Antibody Fv variants against Bartonella inositol monophosphatase

Target, inositol monophosphatase from Bartonella: MTETNEKKQYLHLVFGGELKNLKSNQFKNPDDLDVVGIFSSYQSAKEAWQAKAQSSVDNALQRYYIVDLHQFLDTETGDAE

Starting Fv, with heavy (HC) and light (LC) chains each numbered sequentially: VH: QVQLQESGPGLVKPSETLSLTCTVSGFSISTGRWHWVRQAPGKGLEWLGVIIGSGDSDYNTPFTSRLTISVDTSKNQFSLKLSSVTAADTAVYYCARSLKDSLEHWGQGTLVTVSS VL: EIVLTQSPDFQSVTPKEKVTITCRASQSVSYFLHWYQQKPDQSPKLLIKFAYELESGIPSRFSGSGSGTDFTLTINSLEAEDAATYYCQQSVNRPDTFGQGTKLEIK

Predicted starting complex, target first:
Amino acid sequence: MTETNEKKQYLHLVFGGELKNLKSNQFKNPDDLDVVGIFSSYQSAKEAWQAKAQSSVDNALQRYYIVDLHQFLDTETGDAE
Amino acid sequence: QVQLQESGPGLVKPSETLSLTCTVSGFSISTGRWHWVRQAPGKGLEWLGVIIGSGDSDYNTPFTSRLTISVDTSKNQFSLKLSSVTAADTAVYYCARSLKDSLEHWGQGTLVTVSS
Amino acid sequence: EIVLTQSPDFQSVTPKEKVTITCRASQSVSYFLHWYQQKPDQSPKLLIKFAYELESGIPSRFSGSGSGTDFTLTINSLEAEDAATYYCQQSVNRPDTFGQGTKLEIK
Repeated sequence: MTETNEKKQYLHLVFGGELKNLKSNQFKNPDDLDVVGIFSSYQSAKEAWQAKAQSSVDNALQRYYIVDLHQFLDTETGDAE
Repeated sequence: QVQLQESGPGLVKPSETLSLTCTVSGFSISTGRWHWVRQAPGKGLEWLGVIIGSGDSDYNTPFTSRLTISVDTSKNQFSLKLSSVTAADTAVYYCARSLKDSLEHWGQGTLVTVSS
Repeated sequence: EIVLTQSPDFQSVTPKEKVTITCRASQSVSYFLHWYQQKPDQSPKLLIKFAYELESGIPSRFSGSGSGTDFTLTINSLEAEDAATYYCQQSVNRPDTFGQGTKLEIK
């Protein structure tokens, strides 16, 4: 069993905006997205996402995403050493 | 107290149009996303399509030529029409609601049999 | 279209055992993976949304994990009423798709 002592920097981006329509994953106004924030835990990202989903229930095209950024930051395997 | 109830004929002849209505109570149909999902006997779940209160809709690819989903906001209902049915369309048909993503509320389902 | 492949298709299980069901996506779905339970002759019921979040009223013996392409539903200390078919579903790209299902039976 390999024990890892290093912790990857987990960063979760939460953002959203209004989609053009249900058929497209394109935003109506991509220069006007709601960038909610970057969170260092999934739990805090989920809470932010959920608050935005709840506050936008009146607009069925308003959609928020959680995007995992840690793969972008994980560029060197030797750091795990 | 959300309730979704499917209604429509349980028997449809081949080549005809399957027509179902989902009656919604406890939520306005203008909020959320409204789905049709079906399940052939002994098989898994198959997503058919979605509509929102404005009438904007999207369909699963194999059904784009045969499927129409529509909404009637004054009756708080949405409906499904599937044309040119065959025995392969025999299934339990569910209506369901999602706020954004997951299907939180489901109807009880209605069996539609396609048979001569 | 994103294909969801569940494992196993079927499992006979003993009460109080820990049960694990997996769902693998053909491409990343991030955290937009949901789990449903369907008992015979009943509608599906949402168990877990967004990989981890237990739906209100669902017992704490159910849990979910994973992100991206590999997801797990875990039942800690299985109970007899958990005999059902379990489906995963992704909502990141249309068409929404379901896994083929995992049937659990009690022995």

All structures and outcomes here are computed rather than measured, and real binding may differ.

Step 1. The change is I to V at HC position 52, where isoleucine rests against target L22, A60 and L61. Predicted binding is unchanged, and the starting design remains the parent. Valine no longer reaches L61 but keeps the other two contacts, which apparently suffice.

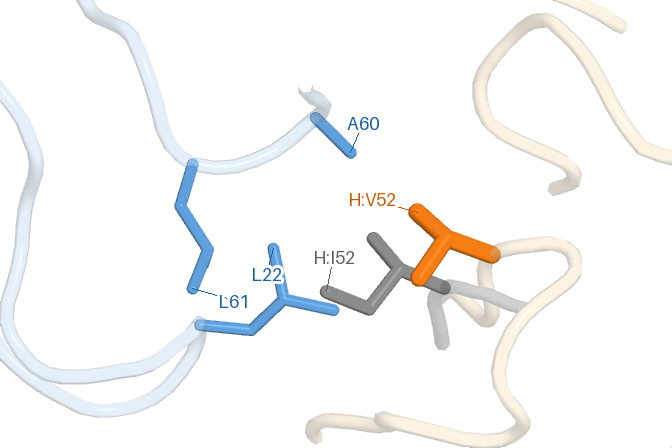
I to V at HC 52 beside target L22, A60 and L61, with the old side chain gray, the new one orange and the target blue. In every panel, a dashed line is a polar contact in that particular model; the description keeps to bonds found in a majority of the models.

Step 2. D to L at HC position 101 is paired with Y to F at LC position 31. The aspartate forms a salt bridge with target R63, and the tyrosine touches target H12, Y42 and D68. The variant is predicted to bind more weakly, and its placement is uncertain. Loss of the charge pair is a likely cause, though the two changes are not separated.

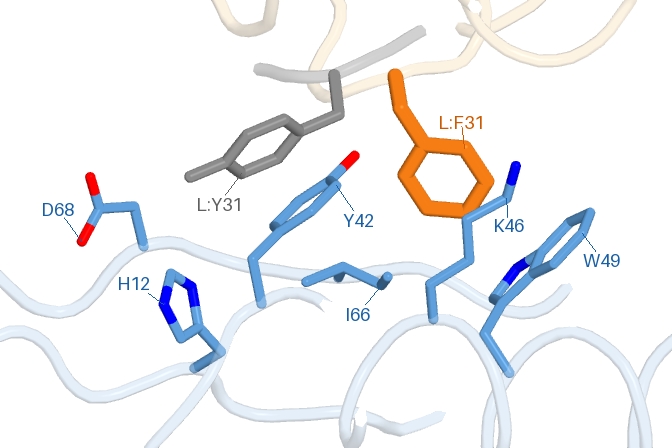
Y to F at LC 31, near target H12, Y42, W49 and D68.

Step 3. I to D at HC position 52 replaces the side chain lying against target L22, A60 and L61. Predicted binding is reduced. No reliable pose emerges, but a carboxylate probably sheds water at this nonpolar patch without finding a compensating partner.

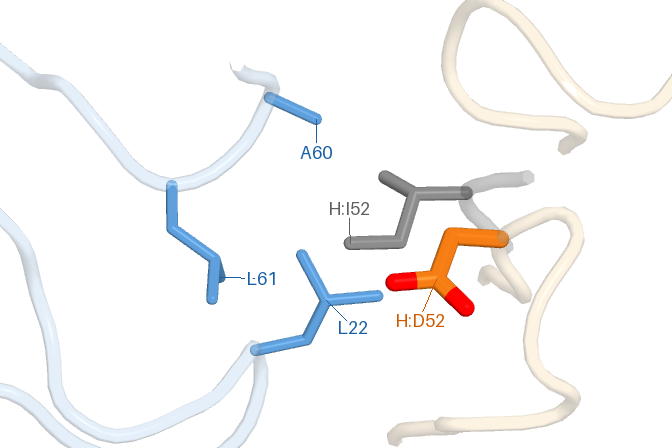
I to D at HC 52, with target L22, A60 and L61.

Step 4. R to Y at HC position 33 comes with V to L at LC position 92. The arginine hydrogen-bonds to the backbone of target A60 and sits near target R63, while the valine only grazes target N25 and R63. The pair is predicted to boost binding, and this variant becomes the parent. Tyrosine keeps the hydrogen bond and settles against target L22 and A60, and leucine reaches target Y65. Relief of repulsion between the arginines and added nonpolar contact may both contribute.

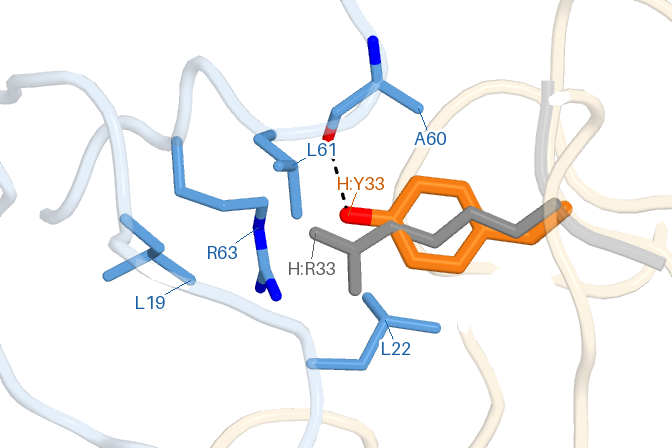
R to Y at HC 33, among target L22, A60, L61 and R63.

Step 5. I to L at HC position 52 moves a branch in the side chain facing target L22, A60 and L61. The variant is a better predicted binder and is carried forward. Leucine touches the same three residues, and HC K100 gains contact with A60. A better fit of shape is plausible, though the contacts say little about why.

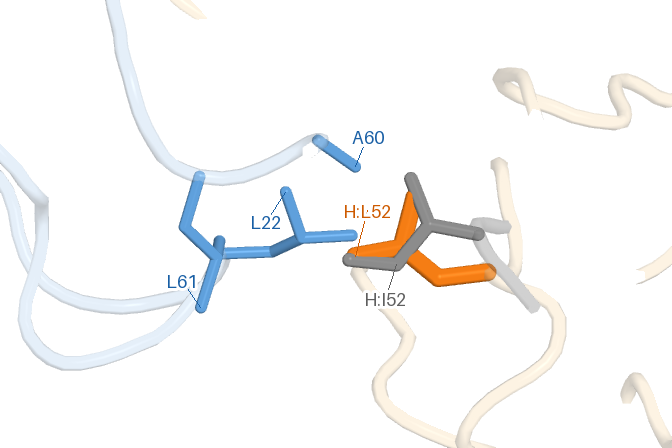
I to L at HC 52, facing target L22, A60 and L61.

Step 6. The changes are S to Y at LC position 30 and Y to L at LC position 52. The serine hydrogen-bonds to the backbone of target I66, and the tyrosine lies against target Y42. This variant underperforms in silico. LC Y30 trades the hydrogen bond for contact with target V67, while LC L52 still meets Y42. The lost bond, along with a lost contact between HC D56 and target N21, may outweigh new bonds to target R63 and N25.

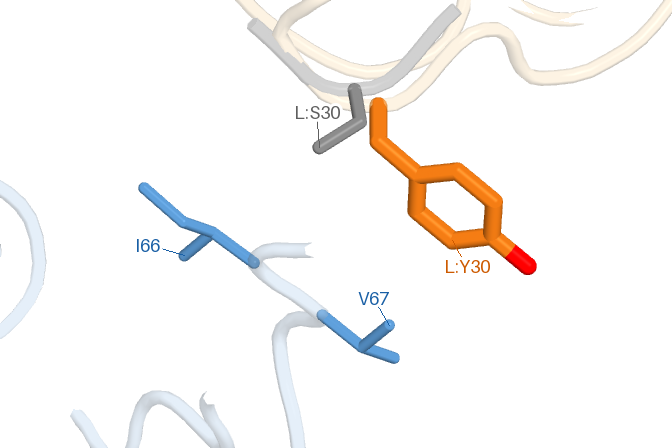
S to Y at LC 30, beside target I66 and V67.

Step 7. Y to A at HC position 33 removes the side chain that covers target L22 and A60 and bonds to the A60 backbone. The change is predicted to diminish binding. Alanine makes no lasting contact, suggesting that this position needs enough reach to engage the target loops.

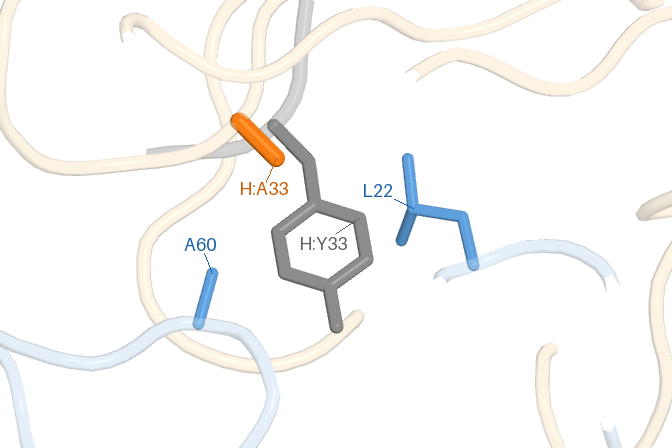
Y to A at HC 33, with target L22 and A60.

Step 8. F to D at LC position 32 replaces a ring set against target W49 and Y65. The result is a poorer predicted binder. Aspartate finds no stable partner, presumably because a short, charged group is ill matched to two aromatic rings.

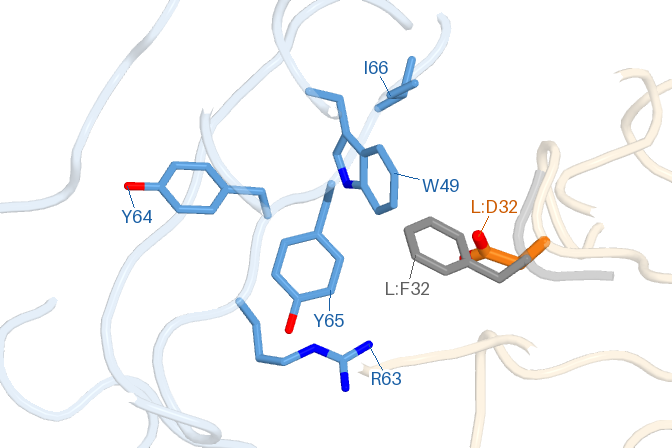
F to D at LC 32, near target W49, R63 and Y65.

Step 9. The change is Y to D at LC position 52, where tyrosine contacts target Y42. Predicted binding is unchanged, and the parent is retained. Aspartate touches and hydrogen-bonds to Y42 and forms a salt bridge with target K46, which also gains a bond to the LC F50 backbone. These polar gains may just offset the loss of the ring.

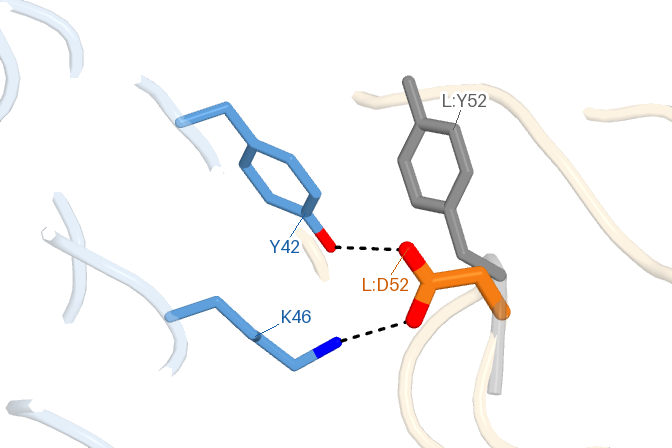
Y to D at LC 52, beside target Y42 and K46.

Step 10. Y to P at LC position 31 replaces a residue that touches target Y42 and I66 in the parent. The variant performs about equally in silico and is not kept. Proline meets target W49 and I66. LC S30 gives up its bond to I66 and moves against Y42, while LC Y52 leaves Y42 for target K46 and Q50, in what appears to be an even exchange.

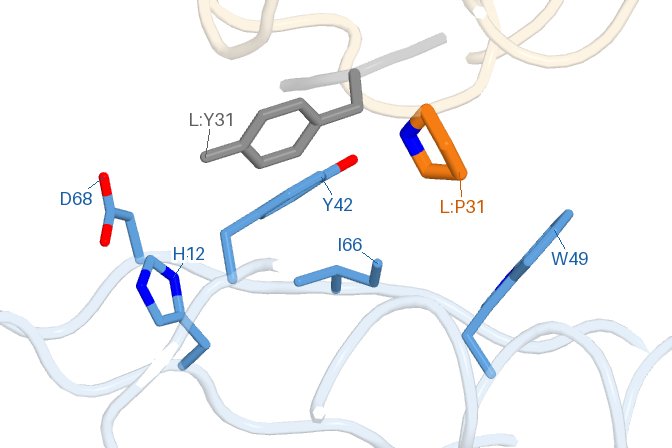
Y to P at LC 31, among target Y42, W49 and I66.

Step 11. L to W at HC position 52 enlarges the residue contacting target L22, A60 and L61. The variant is predicted to bind far more weakly. It cannot be placed with confidence, and the indole is probably too bulky for a site that accepts valine, isoleucine and leucine.

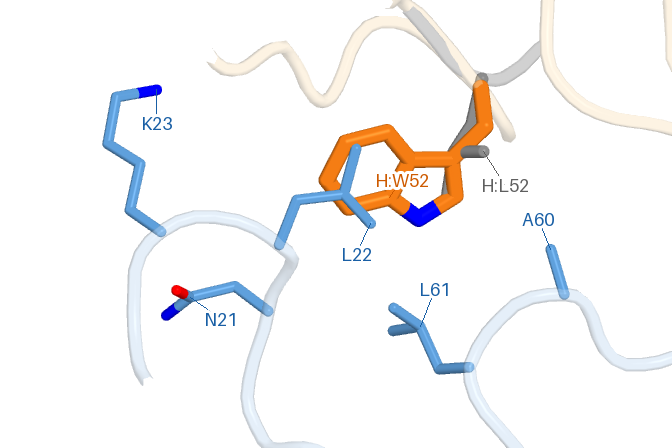
L to W at HC 52, laid onto the parent's pose near target L22, A60 and L61.

Step 12. D to A at HC position 58 accompanies K to Y at HC position 100. The aspartate touches target L22 and K23. The lysine bonds to the backbones of target S56, N59 and Q62 and to the S56 side chain, and it contacts target A60. Predicted binding is greatly reduced. Alanine preserves its position's contacts, but tyrosine lies against target A53 and Q54 with none of the lysine's bonds, and LC R94 loses hold of L22. The likeliest cause is removal of an ammonium group suited to a cluster of backbone carbonyls, although neither change is tested alone.

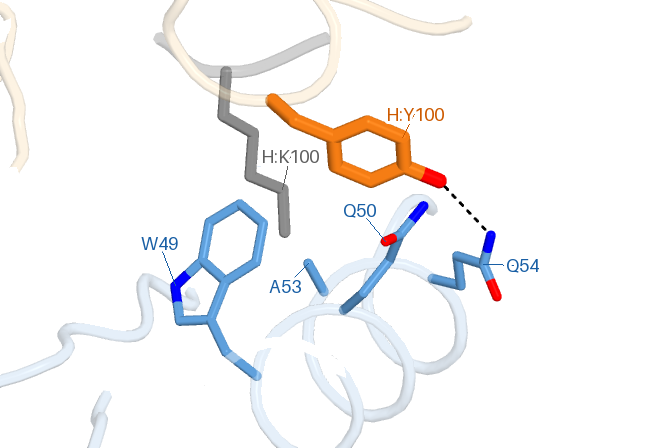
K to Y at HC 100, with the parent laid onto the new pose near target W49, Q50, A53 and Q54.

Step 13. Y to P at LC position 31 is combined with Y to D at LC position 52. Both tyrosines touch target Y42, and the first also touches target I66. The variant is predicted to bind more tightly and becomes the parent. Proline nestles against target K46, W49 and I66, aspartate pairs with the charge of K46, and LC S30 again shifts to Y42. Each change is neutral alone, so they seem to cooperate, perhaps because proline seats the loops in a way that favors the salt bridge.

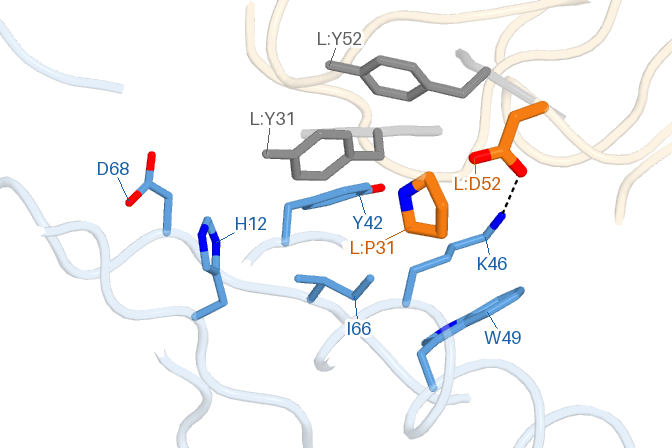
Y to P at LC 31 and Y to D at LC 52, with target Y42, K46, W49 and I66.

Step 14. The changes are D to N at HC position 56 and F to H at LC position 50. The aspartate contacts target N21 and L22 and bonds to the L22 backbone, while the phenylalanine rests on target W49 and bonds through its own backbone to target K46. Predicted binding is reduced. Both bonds and the W49 contact persist, but asparagine packs only against N21, and HC K100 loses target A60. Removing a negative charge near target K23, or placing a more polar ring on W49, could be responsible.

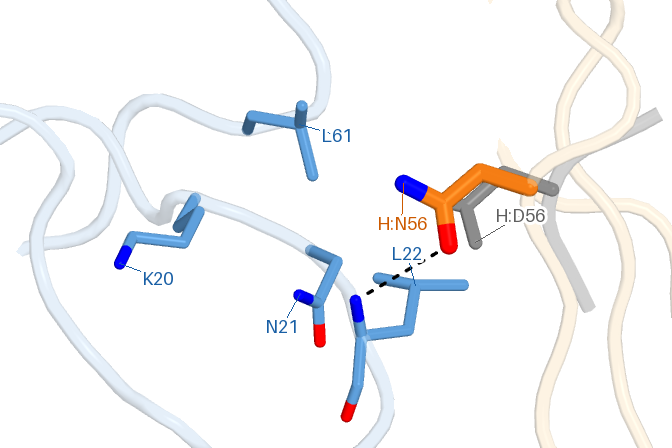
D to N at HC 56, near target K20, N21, L22 and L61.

Step 15. D to Y at HC position 58 joins S to R at LC position 91. The aspartate touches target K23, and the serine backbone bonds to target R63. The variant is a poorer predicted binder. Both interactions survive and tyrosine adds target L22, although HC K100 loses target A60. Charge may explain more than these contacts do, since the binder becomes more positive beside two basic target residues.

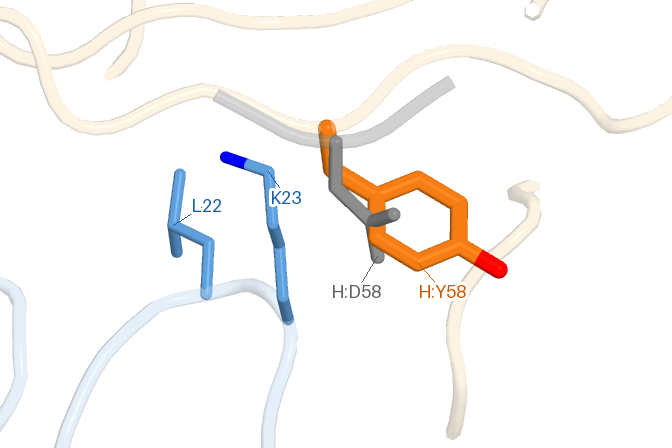
D to Y at HC 58, beside target L22 and K23.

Step 16. Y to W at HC position 33 exchanges the ring that contacts target L22 and A60 and bonds to the A60 backbone. Predicted binding is unchanged, so tyrosine stays. Tryptophan retains the bond and the L22 contact, with less packing at A60. Either aromatic hydrogen-bond donor seems to serve.

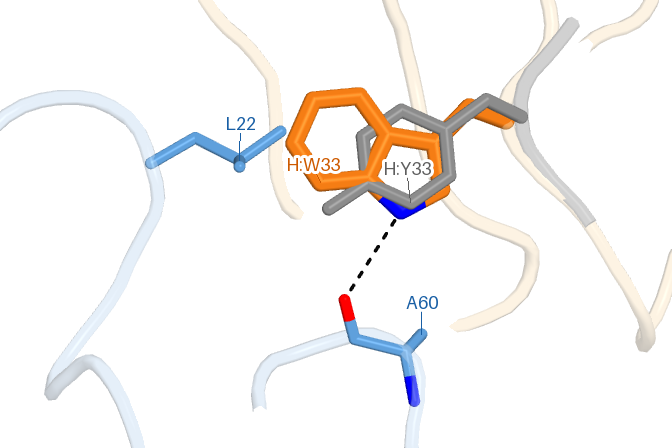
Y to W at HC 33, with target L22 and A60.

Step 17. P to I at LC position 31 comes with E to T at LC position 53. The proline touches target K46, W49 and I66, and the glutamate forms a salt bridge with K46 and a hydrogen bond with target Q50. The variant roughly matches the parent in silico and is not adopted. Isoleucine adds target Y42 and LC S30 regains its bond to I66, whereas threonine scarcely reaches K46. The gains and losses may cancel.

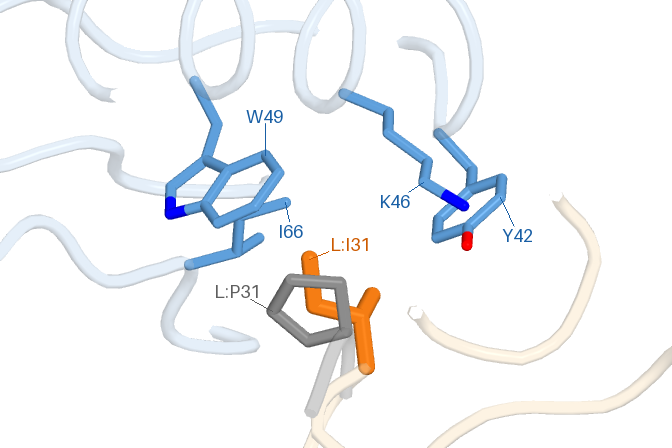
P to I at LC 31, among target Y42, K46, W49 and I66.

The best design is that of step 13, a far better predicted binder than the start, with a confidently modelled interface. It carries R to Y at HC 33, I to L at HC 52, Y to P at LC 31, Y to D at LC 52 and V to L at LC 92.

Final design: VH: QVQLQESGPGLVKPSETLSLTCTVSGFSISTGYWHWVRQAPGKGLEWLGVILGSGDSDYNTPFTSRLTISVDTSKNQFSLKLSSVTAADTAVYYCARSLKDSLEHWGQGTLVTVSS VL: EIVLTQSPDFQSVTPKEKVTITCRASQSVSPFLHWYQQKPDQSPKLLIKFADELESGIPSRFSGSGSGTDFTLTINSLEAEDAATYYCQQSLNRPDTFGQGTKLEIK

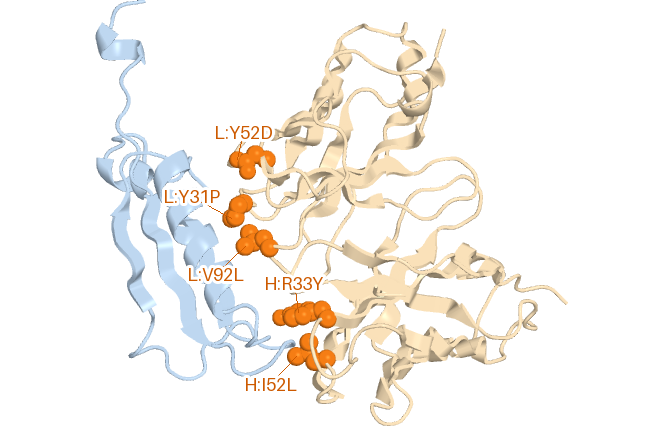
The final complex, with the target pale blue, the binder pale orange and side chains that differ from the start as orange spheres.

At the nonpolar patch of target L22, A60 and L61, the predictions favor a medium aliphatic residue at HC 52, preferably leucine, and an aromatic hydrogen-bond donor at HC 33. Around target W49 and Y65 they favor phenylalanine at LC 32 and, less certainly, nonpolar residues at LC 50 and LC 92. Proline at LC 31 and aspartate at LC 52 are favored together near target K46. Paired changes also support keeping HC K100 for the target backbone, HC D101 for target R63, and the acidic HC D56 and D58 near target L22 and K23. The predictions argue against an acidic or very bulky residue at HC 52, truncation at HC 33, an acid at LC 32, and added positive charge beside the target's basic residues.